Side-chain recognition between a minibinder and a DUF402 protein

Target, a DUF402 domain-containing protein from Actinomycetes: MPGRRAPGAAVVAHAPKREIFDVAARANTDPKGFVRPVDVFRETAHGLYMAREADHPRFSYVESWLLPALDLRITDFHFTPGNEKEQEFYVDIMTIERPAGGSGPWRTRDLYLDVICRTGAFTEVLDGDELALAIAEGFLDPDTGGRAMETAFAVSTGIAAHGHSLPEWLRSEGLSLEWLRR

Starting binder, 73 residues: MRFLDWLFGSGLSPEEELEQRLRSMETMFAIGRFRGMSAEEVEAEYLVFMGDRPLAPEERARMRRLTEEQRRR

Predicted starting complex, target first:
Amino acid sequence: MPGRRAPGAAVVAHAPKREIFDVAARANTDPKGFVRPVDVFRETAHGLYMAREADHPRFSYVESWLLPALDLRITDFHFTPGNEKEQEFYVDIMTIERPAGGSGPWRTRDLYLDVICRTGAFTEVLDGDELALAIAEGFLDPDTGGRAMETAFAVSTGIAAHGHSLPEWLRSEGLSLEWLRR
Amino acid sequence: MRFLDWLFGSGLSPEEELEQRLRSMETMFAIGRFRGMSAEEVEAEYLVFMGDRPLAPEERARMRRLTEEQRRR
């Protein structure tokens, strides 16, 4: 089953992972703290689009949208040959802080839950055990964890109700996203 | 491992990861200077990404140098 945790993997509690998206500096600081140059940022009324190269053996390019109104990041990973995954999109549930002055950095906090989907096939919510452990160990307050769960349920239900199509669900929410490097 | 760990697992040796962390630290301080951040603010930002992991001696030495350079500007 795509997206399911492999048997035997240990879950270790950790603080919410963070990223920085610095439009003026054309840089993305990834969750490991590595600063990556960015090819394209586009700020729109919906949020922030990013496109950049990846120096990773399993994917060569990444495009994403931060959607603050939905508390989501949607990512299209460009996998290298032989590393393809079944999902079309990867959806992160997160807190997204817009810059105060307009041109400053965007800051995100990953709230553990992810949703993967493929049109006509499936929608799955991932990492509920990671969220539960983070709350139990005090890395995340229960109210924030509860809101993350509600967001994931709404996203998952919405996508499934639209033929497991993320674009169709987004359209029902009034959003049509452009992907510039596809 | 988890999908995000699979995705962000670099395949780098420990020495290669350290080199990339040092380069990223240099870039964070450069960005901080252009944005008018204090040396302390940039240091705090770097440490957020390190979490509970102790800094390597090379990281500590580099951070001290970058902090001193920024304070002298």

The site consists mostly of strands and loops. The binder's first helix meets an aromatic patch formed by target F59, F77, F79 and Y90. Its second helix runs along target K32 to V35 toward D22 and A25, and its third covers target I20, T29 and P31. All structures and binding effects described here are computed predictions, not measurements. Each round edits the binder and compares it with the template, the best design so far.

1. With E45→L included, the binder is predicted to fall far short of the template. E45, in the third helix, packs against target I20 and forms a salt bridge with target R107. Leucine offers a nonpolar surface but no charge, and the variant has no reliable placement on the target. The lost ion pair is a plausible cause.

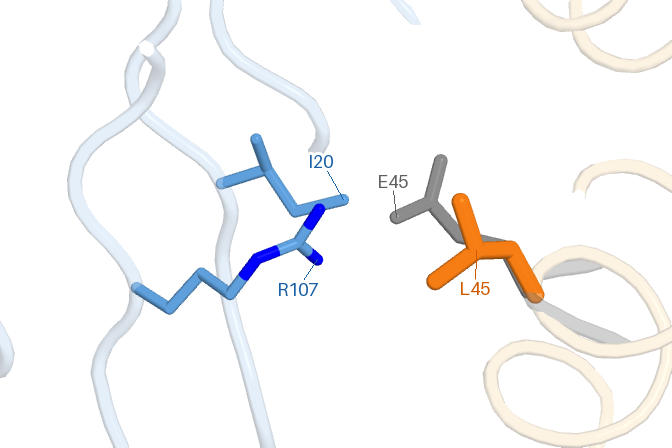
E45→L beside target I20 and R107, with the old side chain in gray, the new one in orange and target residues in blue. Dashes in these pictures mark polar contacts in a single prediction; some don't hold up in repeat predictions, and the text doesn't count them.

2. In this model, S24→Y appears to leave the binder much worse at binding. From the second helix, S24 lies against target F34 and V35 and hydrogen-bonds to the V35 backbone. With tyrosine, no dependable binding arrangement emerges. Its hydroxyl sits beyond a bulky ring and probably cannot reproduce that close approach.

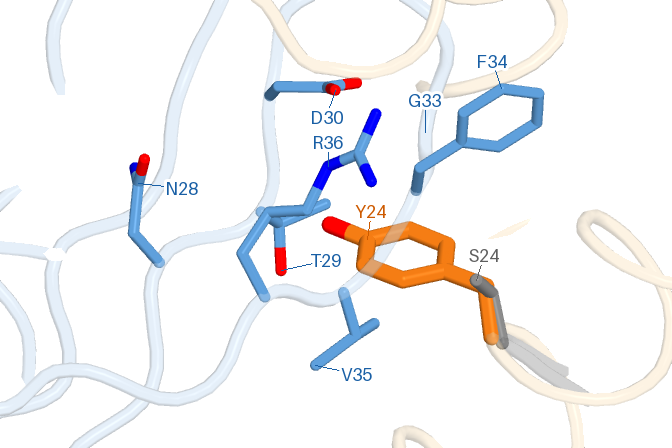
S24→Y with target G33, F34, V35 and their neighbors.

3. Versus the template, the F3→Y + F49→S variant is probably the weaker binder. In the first helix, Y3 gains a hydrogen bond to target Q87 but leaves target F77 and F79. In the third, F49 covers target R18 to I20, T29 and P31 to G33, whereas serine only grazes part of that surface. The salt bridge from binder E17 to target K32 also disappears. Either edit could be responsible.

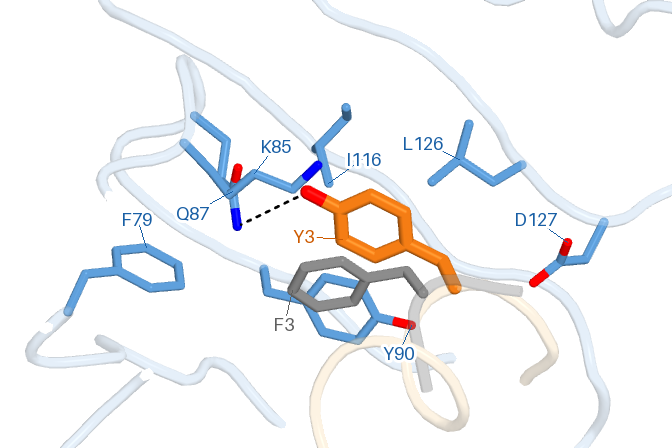
F3→Y with target F79, K85, Q87, Y90 and L126.

4. For L7→W, the prediction signals an affinity gain. L7, in the first helix, touches target F59 and F77 and makes a backbone hydrogen bond to target H56. Tryptophan loses that bond but keeps both aromatic partners and reaches target R73 and T75. The broad indole likely fills this patch more completely. The variant becomes the template.

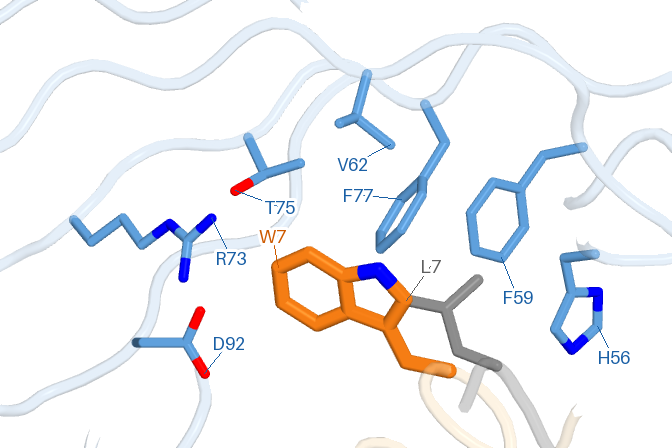
L7→W with target H56, F59, R73, T75 and F77.

5. According to the prediction, S24→A + F34→R makes the binder far worse at holding the target. Alanine removes the hydroxyl that bonds to the target V35 backbone. Arginine puts a charge where the binder's own F34, in the second helix, rests on nonpolar target A24. The complex cannot be placed with confidence, and this round cannot divide the blame.

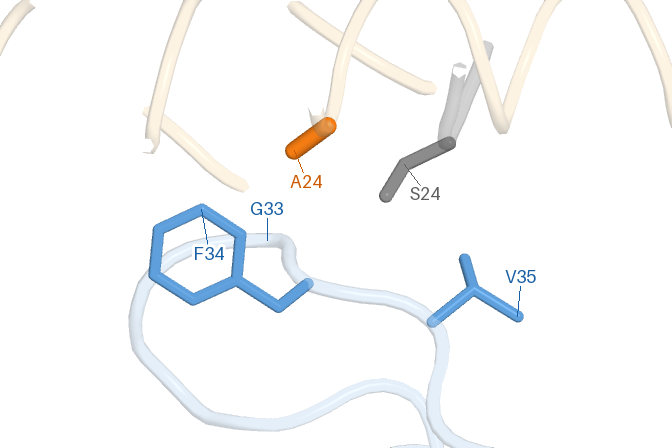
S24→A with target G33, F34 and V35.

6. Carrying E45→Y + R53→K, the binder is expected to underperform the template by a wide margin. It docks differently, with Y45 against target M149, E150 and F153 instead of I20 and R107. Loop residue R53 only brushes target K32, and lysine finds no lasting partner. The edits are confounded, but the result agrees with round 1 in suggesting that the glutamate helps locate the binder.

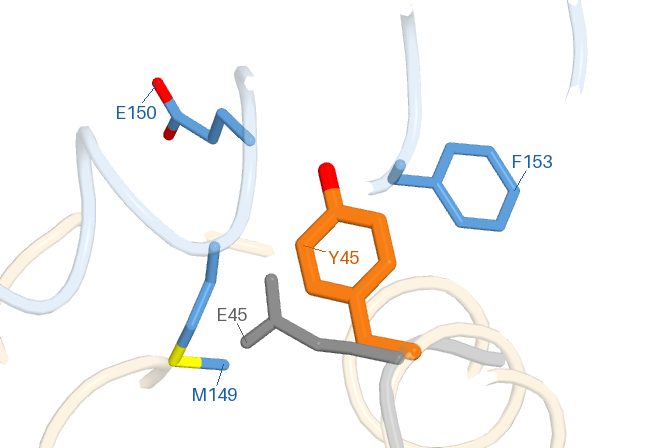
E45→Y with target M149, E150 and F153.

7. In the model, W6→K seems to leave binding about where it was. W6, in the first helix, touches target H56, R58, F59, F79 and K85. Lysine lays its chain against target F59 and F77 and forms a salt bridge with target D92. The new ion pair may offset the lost ring surface. The template keeps W6.

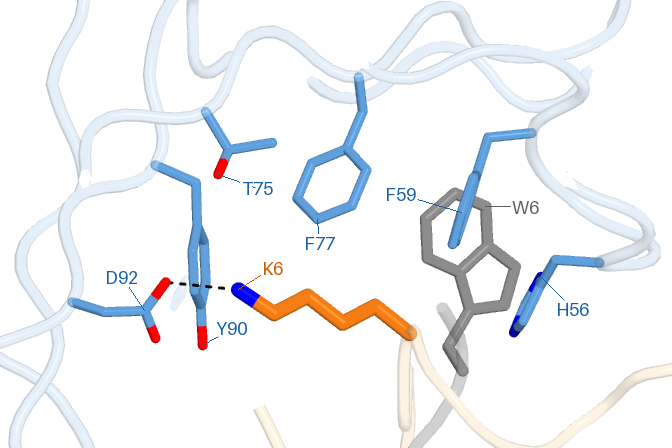
W6→K with target H56, F59, F77 and D92.

8. Against the template, the E17→R variant is predicted to bind more weakly. E17, in the second helix, pairs with target K32. Arginine reverses the charge and is left skimming target F34, while binder W6 loses contact with target H56 and F59. An acid seems better suited beside this lysine, and E17 stays.

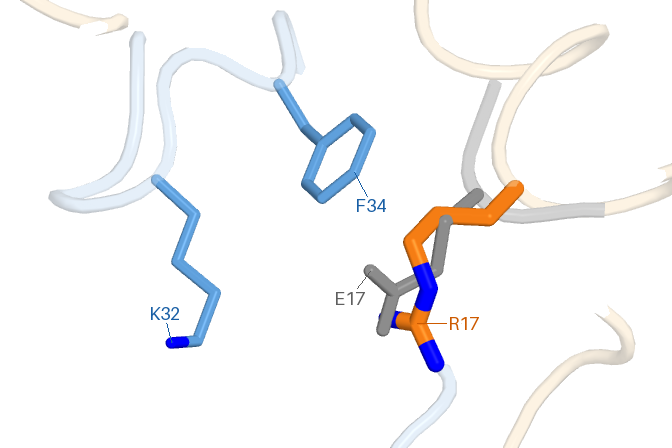
E17→R with target K32 and F34.

9. R35→H registers as a likely gain in computed affinity. R35, in the second helix, forms a salt bridge with target D22 and also reaches target S103 and G104. Histidine gives these up and instead packs against D22 and hydrogen-bonds to it. A shorter, less flexible side chain may be cheaper to immobilize, though the contacts alone do not explain the gain. H35 joins the template.

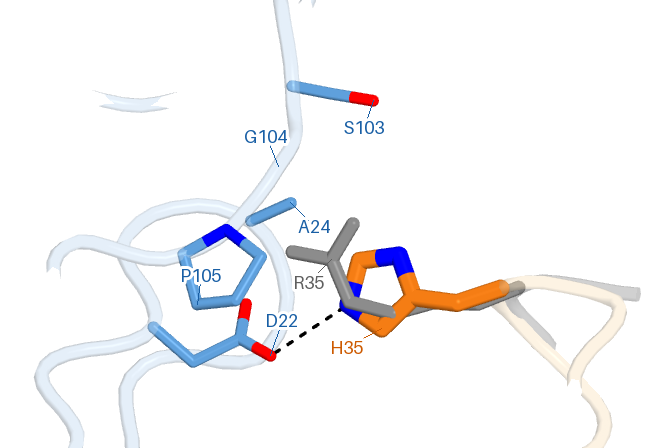
R35→H with target D22, S103 and G104.

10. By the prediction, F8→Y makes the binder no better or worse at holding the target. F8, in the first helix, rests on target P31. Tyrosine keeps that contact, extends to target D30 and K32, and hydrogen-bonds to target E19. The bond may merely repay the cost of removing water from both partners. F8 is retained.

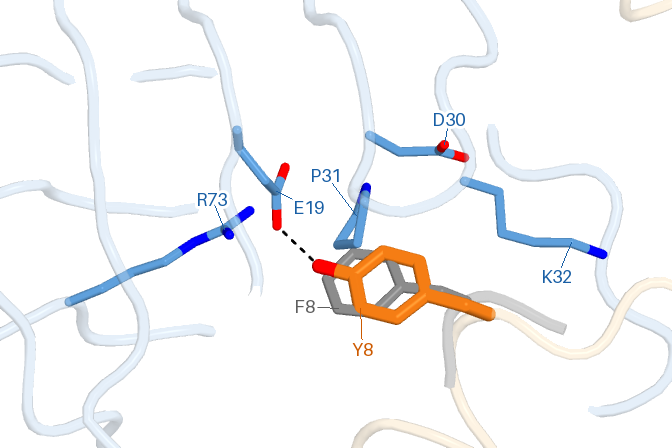
F8→Y with target E19, D30, P31 and K32.

11. With S24→A as its only edit, the binder is predicted to trail the template badly. Again there is no trustworthy placement, so this edit could by itself account for round 5. Alanine is small enough to fit but cannot hydrogen-bond through its side chain. Taken with round 2, this suggests a need for a short hydroxyl-bearing residue beside the target V35 backbone.

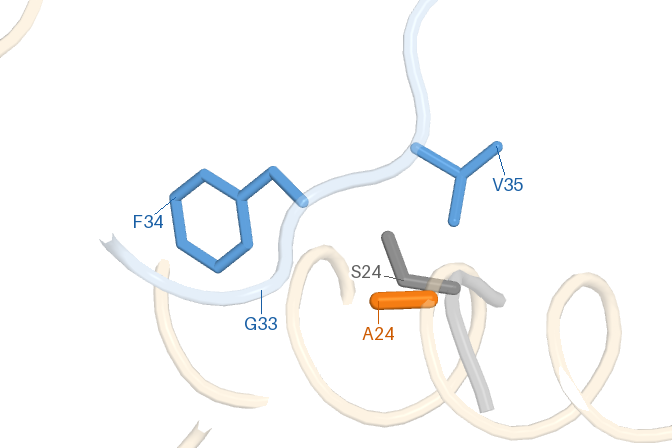
S24→A beside target G33, F34 and V35.

12. In this model, F49→V + D52→N appears to improve binding. Valine keeps target I20, T29 and P31 while releasing R18, E19 and G33. Loop position 52 has no persistent target contact before or after. Elsewhere, binder W6, W7 and F8 gain target F79, Y90 and K17 respectively, while binder M1 and M28 lose contacts. The smaller residue may let the binder settle differently, but removing a charge at 52 could also matter. Both edits enter the template.

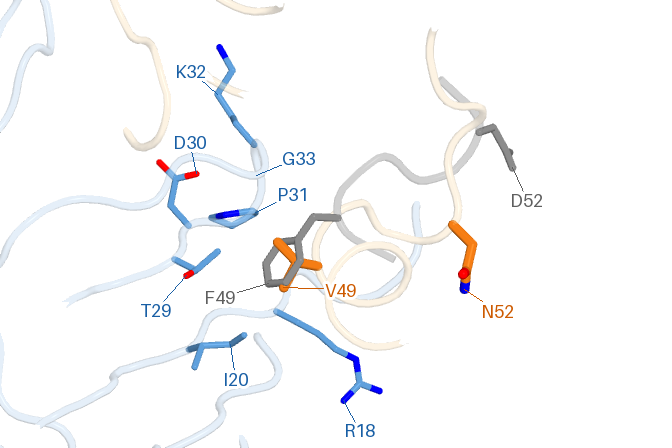
F49→V + D52→N, with target I20, T29, P31 and nearby residues.

13. Next to the template, the W7→F + L12→W variant is probably the poorer binder. F7 touches target F59 and F77, as leucine did, and surrenders R73, T75 and Y90. In the loop, W12 keeps leucine's contact with target F34 and adds D55. The shrunken footprint at position 7 is a likely cause, consistent with round 4, although the edits are not separated.

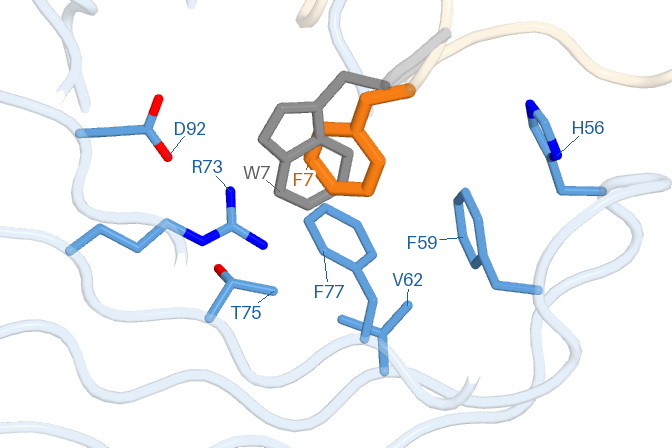
W7→F with target F59, R73, T75 and F77.

14. For I31→L, the forecast is little change in affinity. Both isomers pack from the second helix against target A25, so this small nonpolar contact appears indifferent to where the side chain branches. I31 remains.

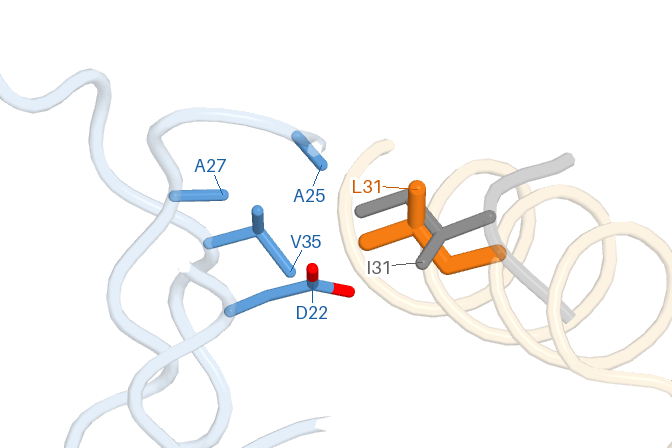
I31→L with target D22, A25, A27 and V35.

15. According to the prediction, F3→M leaves the binder's hold essentially unchanged. By now F3 packs only against target Y90, and methionine makes no consistent contact. The ring therefore seems to contribute little in this template, which nevertheless keeps it.

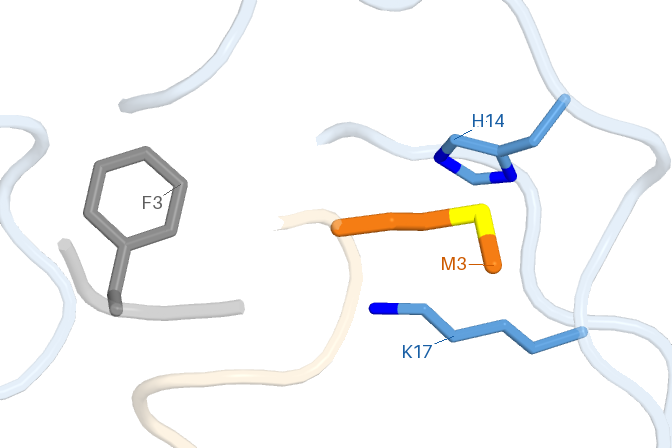
F3→M with target H14 and K17.

16. With S10→T in place, the binder is expected to track the template closely. This loop serine lightly touches target K32, F34, D55 and P57, and threonine adds an equally faint contact with R36. So loose a fit probably accommodates a methyl group without rewarding it. S10 stays.

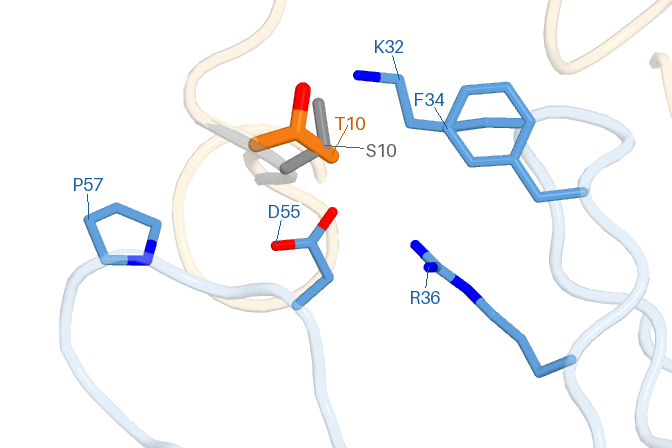
S10→T with target K32, F34, R36, D55 and P57.

17. In the model, V49→S leaves the binder far worse at binding. Packing against target I20, T29 and P31 gives way to a hydrogen bond between the binder's backbone and that of target G33. Binder W7, F8 and L12 also lose contacts. Since both phenylalanine and valine cover this patch, serine is probably too small and polar, which may also bear on round 3. V49 is kept.

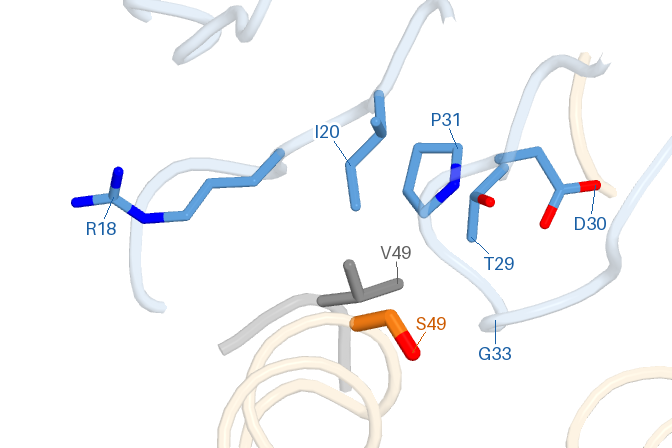
V49→S with target I20, T29, P31 and G33.

The best design is the template from round 12, carrying L7→W + R35→H + F49→V + D52→N. It is predicted to bind far better than the starting design, with a confidently modelled interface.

Its sequence: MRFLDWWFGSGLSPEEELEQRLRSMETMFAIGRFHGMSAEEVEAEYLVVMGNRPLAPEERARMRRLTEEQRRR

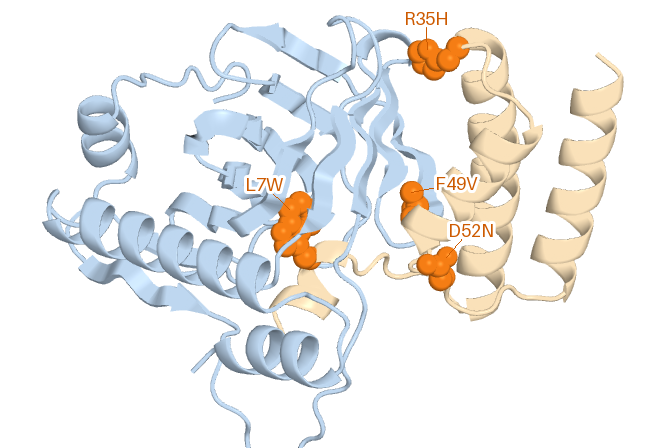
The whole final complex, with the target in pale blue, the binder in pale orange and the side chains that differ from the start as orange spheres.

Against this target, the predictions favor a few precise polar contacts set among well-fitted nonpolar ones. The polar anchors are serine at binder position 24, bonded to the backbone of target G33 and V35, and glutamates at 45 and 17, paired with target R107 and K32. Histidine is preferred to arginine at 35, beside target D22. For packing, they favor tryptophan at 7, across target R73, T75, F77 and Y90, and a hydrophobic residue at 49, over target I20, T29 and P31. Valine serves there, though its advantage appears only together with N52.

Binder positions 3, 6, 8, 10 and 31 each tolerate the single replacement tried, without a predicted gain. The changes to avoid are removing the hydroxyl or adding a bulky ring at 24, losing the acid at 45, reversing the charge at 17, and placing a small polar residue at 49.